Client: A proline sits among hydrophobic residues on a helix of my target, the UPF0637 protein LEUM_0496 from Leuconostoc mesenteroides subsp. mesenteroides. What does a nanobody need there?

The target: MFRNSDFDIFEDKTLNGRMEKIRTIIDPKFEEFASIALPILNTNGQEWYAHVAKHLRRTTYAPDNTWVAFAPNKRGYKMLPHFELGIWEDNVYFYLAVEENMKPDQTNVITQKLREVSPLVRELPDSYRLSQDHMVNKTYSLLQYDDSIERYESVKHSEVLIGVEIKRGDKLWDGDGIVDTLVLAMKNLLPIYEKIK

The starting nanobody: QWQLVESGGGLVQAGGSLRLSCTASGFTFSSNGMGWYRQTAGNEREWVAFISAGGYKVYADSVKGRFTISRDNAKNTVYLQMNSLKPEDTAVYYCATLKSKLSSSLSWGQGTPVTVSS

Here is the predicted structure of the unmutated complex.
Amino acid sequence: MFRNSDFDIFEDKTLNGRMEKIRTIIDPKFEEFASIALPILNTNGQEWYAHVAKHLRRTTYAPDNTWVAFAPNKRGYKMLPHFELGIWEDNVYFYLAVEENMKPDQTNVITQKLREVSPLVRELPDSYRLSQDHMVNKTYSLLQYDDSIERYESVKHSEVLIGVEIKRGDKLWDGDGIVDTLVLAMKNLLPIYEKIK
Amino acid sequence: QWQLVESGGGLVQAGGSLRLSCTASGFTFSSNGMGWYRQTAGNEREWVAFISAGGYKVYADSVKGRFTISRDNAKNTVYLQMNSLKPEDTAVYYCATLKSKLSSSLSWGQGTPVTVSS
Repeated sequence: MFRNSDFDIFEDKTLNGRMEKIRTIIDPKFEEFASIALPILNTNGQEWYAHVAKHLRRTTYAPDNTWVAFAPNKRGYKMLPHFELGIWEDNVYFYLAVEENMKPDQTNVITQKLREVSPLVRELPDSYRLSQDHMVNKTYSLLQYDDSIERYESVKHSEVLIGVEIKRGDKLWDGDGIVDTLVLAMKNLLPIYEKIK
Repeated sequence: QWQLVESGGGLVQAGGSLRLSCTASGFTFSSNGMGWYRQTAGNEREWVAFISAGGYKVYADSVKGRFTISRDNAKNTVYLQMNSLKPEDTAVYYCATLKSKLSSSLSWGQGTPVTVSS
């Protein structure tokens, strides 16, 4: 499973070198977590799929992050609310994600649902974070959740992601504490997912 | 040819205990996670517990603290120790494993019925 030394892959600044490390070190750990997450997500006969980012279109620059998405659709996930486990050079994150790809066709429906779950979002622990773009390593307090819904509705390239981040150097990397934290995050976000799917 | 065979179900009074077993054959047991599910009449199957290949254990909230999942890789067997049983635990219990690393599609056993009388 993930360890603090896994962040060392970002020291390789080259496209080919970092991608080799992603494929051989990080992606197998995403698949290991998927083997735990997928049985838990398999309820009511709904089949779930893990989608590992492959970065196949990159020709010059190494990716700054990589991830696995979990969605109830075999062919893709960006047009649906989904879960995402990812890694940046300084943190691992687990989010319930509503990406820009749901716009414009689903904008009104999903923003209504996101507003309806605001009380559930407020019940999440204060340590939970908000991201507005899965490709930018910046997070906000959940206090900005309602503002981020308004931003989602009005700004074309905007997203709403909520969940946890675990910093590089955290003691959780020294044992099974990281798996417990990720599983707990998934379980805490499931009731919100069920209302916005 | 792979198989999952559950055993250990039966009739027990509320507050009692049962130990379910599931023996696997025809695949590499030690490299696969194993799960327990249950189904009541007229309802969909619900997840009960999971144990990873590495021994990580996770439970549904309704059974946490009462049920314990374990595995014996030498015997290709996964167990569910069910303590403090309640009438609402009455169900057919199924052993399962993932068919693939990247989907939640499961291979199932035949099931073992458990009845908890009040």

Consultant: That is P39, near I36 and I40. Every structure and outcome here is a computed prediction, with no experiment behind it. Numbering is sequential along each chain, not by an antibody scheme.

Client: What does S52T/Y56S do in CDR2? Both original residues touch target I36, and Y56 also meets target V179 and hydrogen-bonds to D180.

Consultant: Predicted affinity is about the same, so the starting design stays. Both new side chains hydrogen-bond to target E32, perhaps offsetting the lost tyrosine contacts.

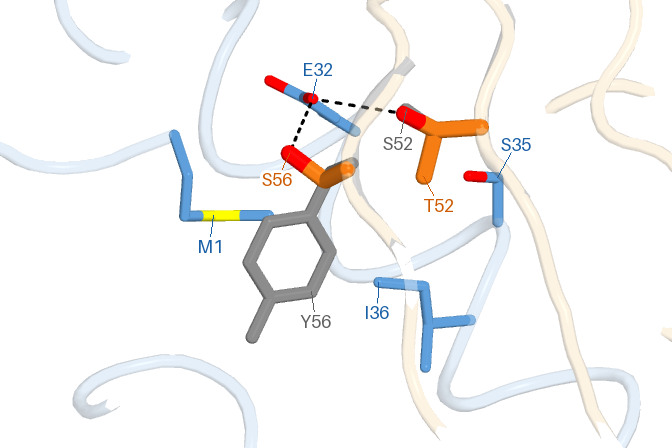
S52T/Y56S, with old side chains in gray, new ones in orange and target M1, E32, S35 and I36 in blue. Only one of the repeated predictions is pictured each time, with dashes for its possible hydrogen bonds; the discussion ignores those that don't recur across predictions.

Client: And N32R/S100R/S105G? Binder N32 and S100 have no lasting contact, while S105 grazes target E47.

Consultant: Computed binding goes up slightly, making this the running best. Target E47 gains a salt bridge from R100 and a hydrogen bond from the G105 backbone, and binder D61 pairs with target K187. R32 finds no steady partner. Charge pairing plausibly helps, though no substitution is isolated.

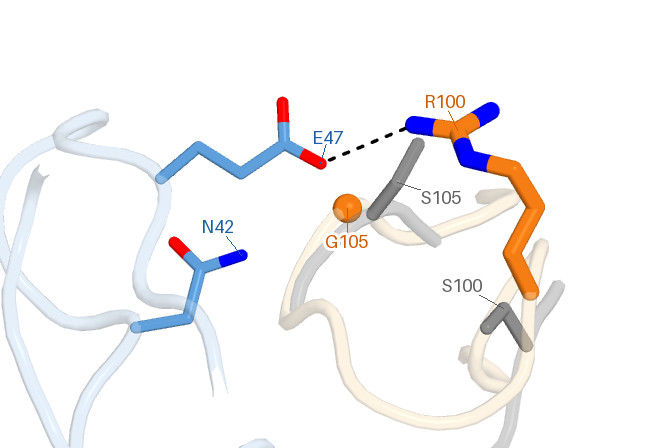
S100R and S105G beside target N42 and E47.

Client: What about Y56S/L98Q? Y56 holds target I36, V179 and D180, and L98 in CDR3 rests on target L38 and P39.

Consultant: This variant is less likely to bind, by the model, and is dropped. S56 bonds to target E32, Q98 shifts to target S35, and three contacts with target K187 disappear. Giving up two largely hydrophobic side chains may leave the helices poorly covered.

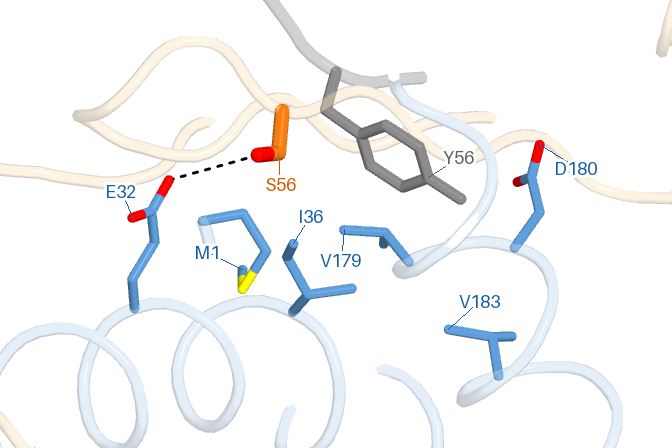
Y56S with target E32, I36, V179 and D180.

Client: Suppose it is Y56S/L98Q/L102Y. Binder L102 touches target E31 and A50, bonding to the latter backbone to backbone.

Consultant: Predicted affinity decreases, and the running best stands. Y102 keeps the backbone bond and extends to target V52, but the same K187 contacts go. The ring's extra reach apparently cannot compensate.

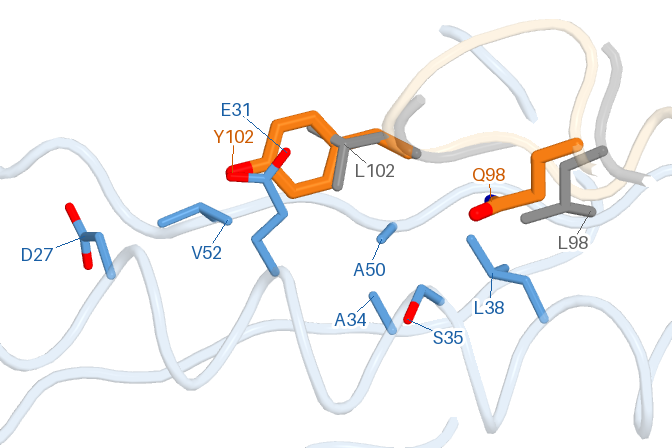
L98Q and L102Y near target E31, S35, L38, A50 and V52.

Client: How about G33A/L98Q/L102Y? G33 in CDR1 has no stable contact, and the two leucines sit as before.

Consultant: Predicted affinity increases, and all three substitutions carry forward. The A33 methyl meets target S35, Y102 reaches target V52, and Q98 only skims the helix. Binder S52 and G54 gain hydrogen bonds to target E32. The difference from the previous variant is adding A33 and retaining Y56, so either or both could explain the reversal.

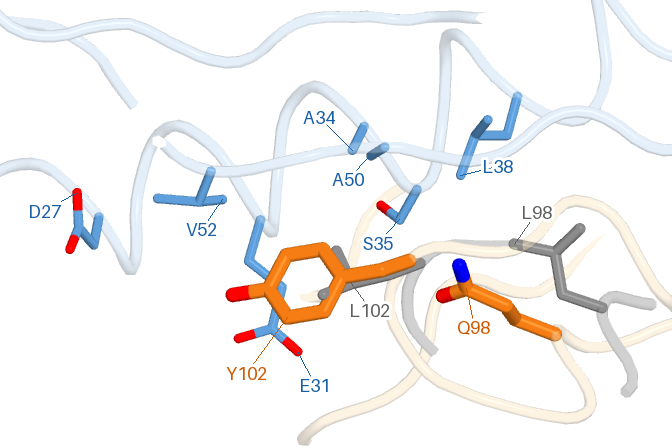
L98Q and L102Y facing target E31, S35, L38, A50 and V52.

Client: What of S31L/Y56S? Binder S31 has no steady partner, while Y56 now lies against target M1, D176 and V179 and bonds to D180.

Consultant: Computed binding hardly moves, and neither is kept. L31 stays unengaged and S56 retains only target V179. A new salt bridge from binder K64 to target D180 may make up the difference.

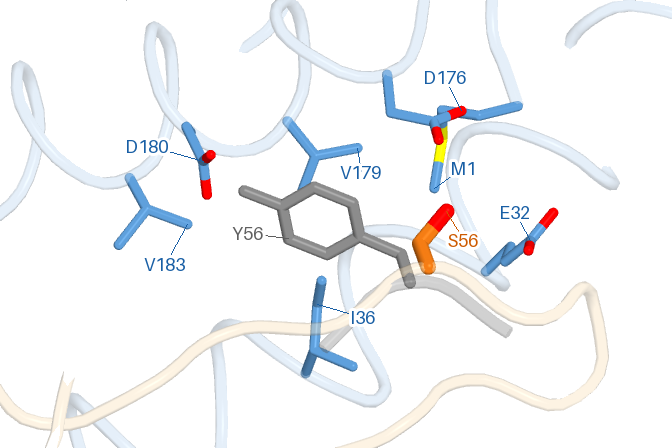
Y56S among target M1, D176, V179 and D180.

Client: And F50I/G105H? Binder F50 leans on target P39, and G105 just brushes target E47.

Consultant: By the model, this variant is slightly more likely to bind, and it becomes the running best. I50 touches target I36, P39 and I40 together, while H105 remains marginal. A compact, branched side chain may fit this helical patch better than a flat ring, although the two substitutions are not separated.

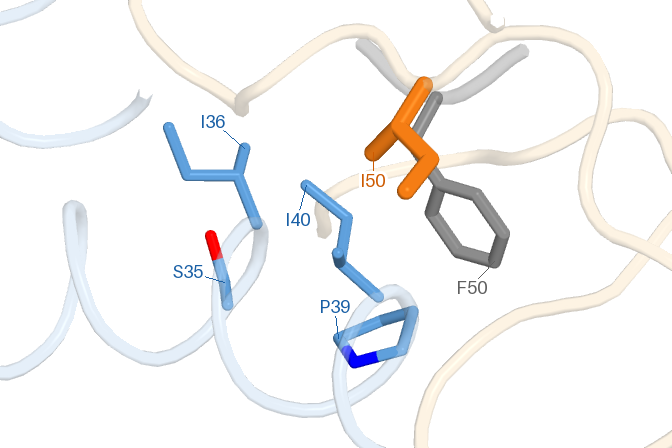
F50I against target S35, I36, P39 and I40.

Client: What happens with I50W/L106T? I50 spans that patch, and L106 lightly touches target N42.

Consultant: Computed binding goes down, so both are discarded. W50 hydrogen-bonds to the backbone of target S35 and keeps P39, but loses I36 and I40. T106 is as peripheral as the leucine. A polar bond is probably a poor exchange for that hydrophobic fit.

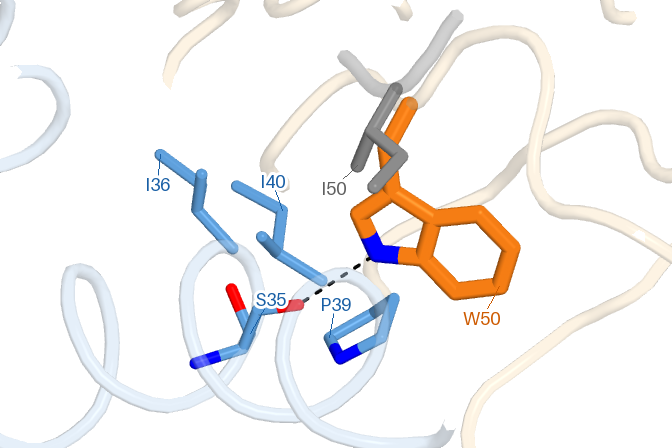
I50W beside target S35, I36, P39 and I40.

Client: What about L106Q alone, replacing that leucine at the edge of target N42?

Consultant: There is a slight increase in predicted affinity, and Q106 joins the running best. It only grazes target P39, and binder Q98 loses a contact with target S35. The contacts do not explain the gain.

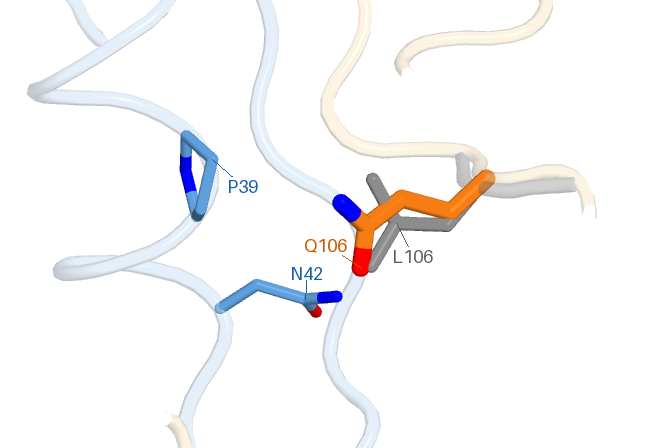
L106Q near target P39 and N42.

Client: How does I50F/Y102F fare? I50 covers target I36, P39 and I40, and Y102 lies on target E31, A50 and V52.

Consultant: It is less likely to bind, by the model, and is set aside. F102 preserves the tyrosine's contacts, whereas F50 keeps only target P39. That points toward poorer packing at binder position 50, without excluding a role for the missing hydroxyl.

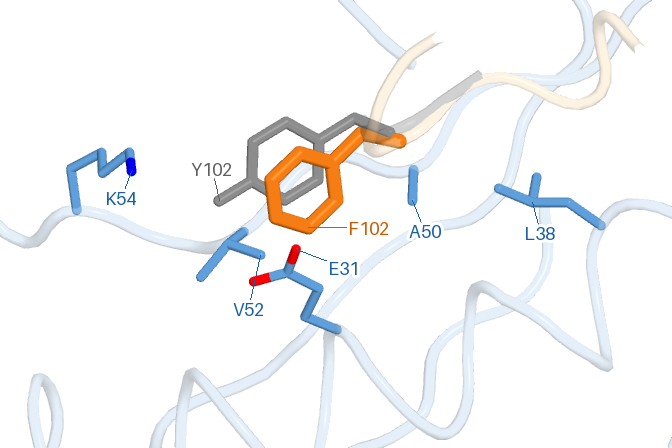
Y102F with target E31, A50 and V52.

Client: And I50F/S52T/H105G? Besides I50 on its patch, binder S52 bonds to target E32 and touches I36, and H105 skims target E47.

Consultant: Predicted affinity decreases, leaving the running best in place. Here F50 reaches all three patch residues, and the G105 backbone bonds to target E47. T52 keeps target E32 but loses I36, and binder A33 leaves target S35. The ring may fit only at its neighbours' expense, though threonine could also be responsible.

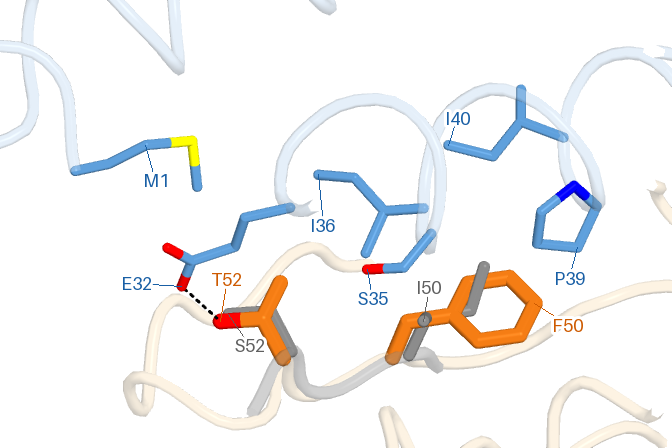
I50F and S52T alongside target E32, S35, I36, P39 and I40.

Client: What about I50M/I51Y/H105R? I50 has its usual contacts, while binder I51 and H105 make only glancing ones with target I36 and E47, respectively.

Consultant: Computed binding goes down sharply, and none is retained. M50 misses target I40, Y51 has no lasting contact, and binder W47 leaves target K187, although R105 settles against target E47. Methionine may cover the patch less well, or the bulky tyrosine may disturb CDR2.

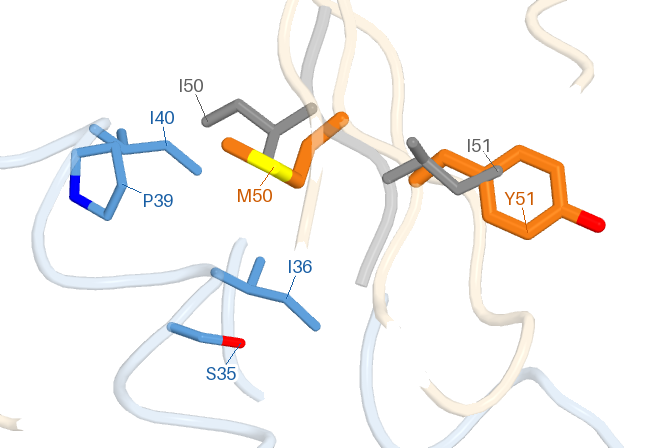
I50M and I51Y by target S35, I36, P39 and I40.

Client: What does G54K/Y102I do? The binder's G54 backbone bonds to target E32, and Y102 covers target E31, A50 and V52.

Consultant: Predicted affinity is essentially unchanged, and so the running best stays. Both backbone hydrogen bonds survive. I102 gives up the ring's packing, while the new lysine lies against target E32, possibly compensating. An aromatic at binder position 102 seems dispensable in this combination.

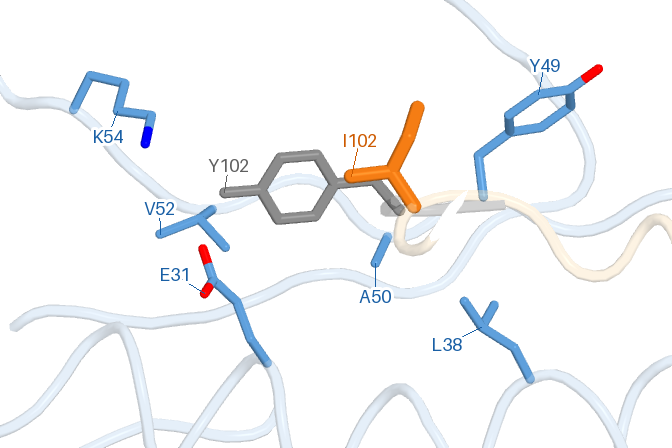
Y102I near target E31, Y49, A50 and V52.

Client: And A33G/I50F/Y102L? A33 touches target S35, I50 the hydrophobic patch, and Y102 target E31, A50 and V52.

Consultant: The model makes this variant far less likely to bind, and it is not adopted. G33 loses target S35, F50 loses target I40, and L102 loses target V52. Binder S52 also lets go of target E32. Several small losses probably add up when these starting residues return together.

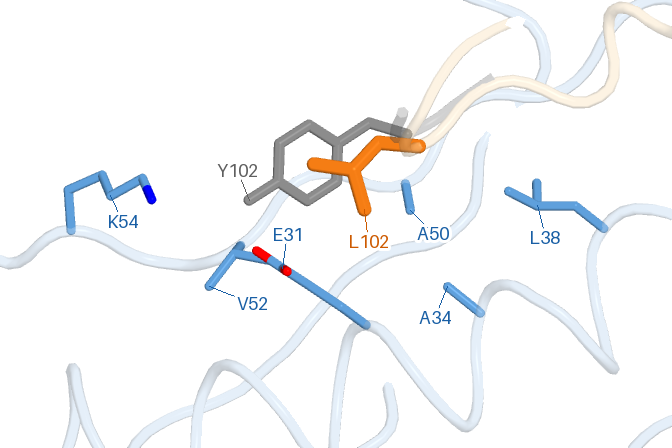
Y102L with target E31, A50 and V52.

Client: Which design comes out best overall?

Consultant: The one carrying N32R/G33A/F50I/L98Q/S100R/L102Y/S105H/L106Q: QWQLVESGGGLVQAGGSLRLSCTASGFTFSSRAMGWYRQTAGNEREWVAIISAGGYKVYADSVKGRFTISRDNAKNTVYLQMNSLKPEDTAVYYCATQKRKYSSHQSWGQGTPVTVSS

Its predicted affinity is far above the starting design's, and its interface is modelled with confidence.

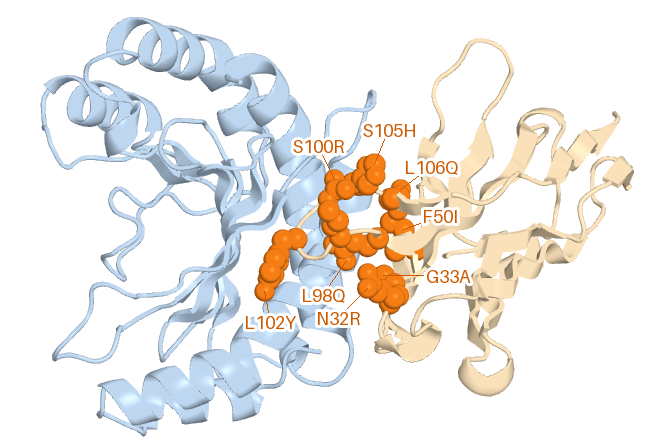
The whole final complex, with the target pale blue, the binder pale orange and side chains that differ from the start as orange spheres.

Client: So what does this target want from a binder?

Consultant: The predictions favor compact hydrophobic cover of target I36, P39 and I40, centred on binder I50 and flanked by W47 and V58, with a small alanine at binder position 33 against target S35.

Around that core, they favor polar partners: binder S52 and the G54 backbone for target E32, and salt bridges from binder R100, K101 and D61 to target E47, E31 and K187, respectively. Binder Y102 and S104 pair their backbones with target A50 and W48, and the bond at 102 survives every side chain tried. Binder Y56 covers target M1, I36, V179 and D180; variants with serine there at best break even.

They argue against phenylalanine, tryptophan or methionine in place of binder I50, and against combinations that return position 33 to glycine or put tyrosine at 51. Those substitutions all come with others, so their individual effects remain inferences.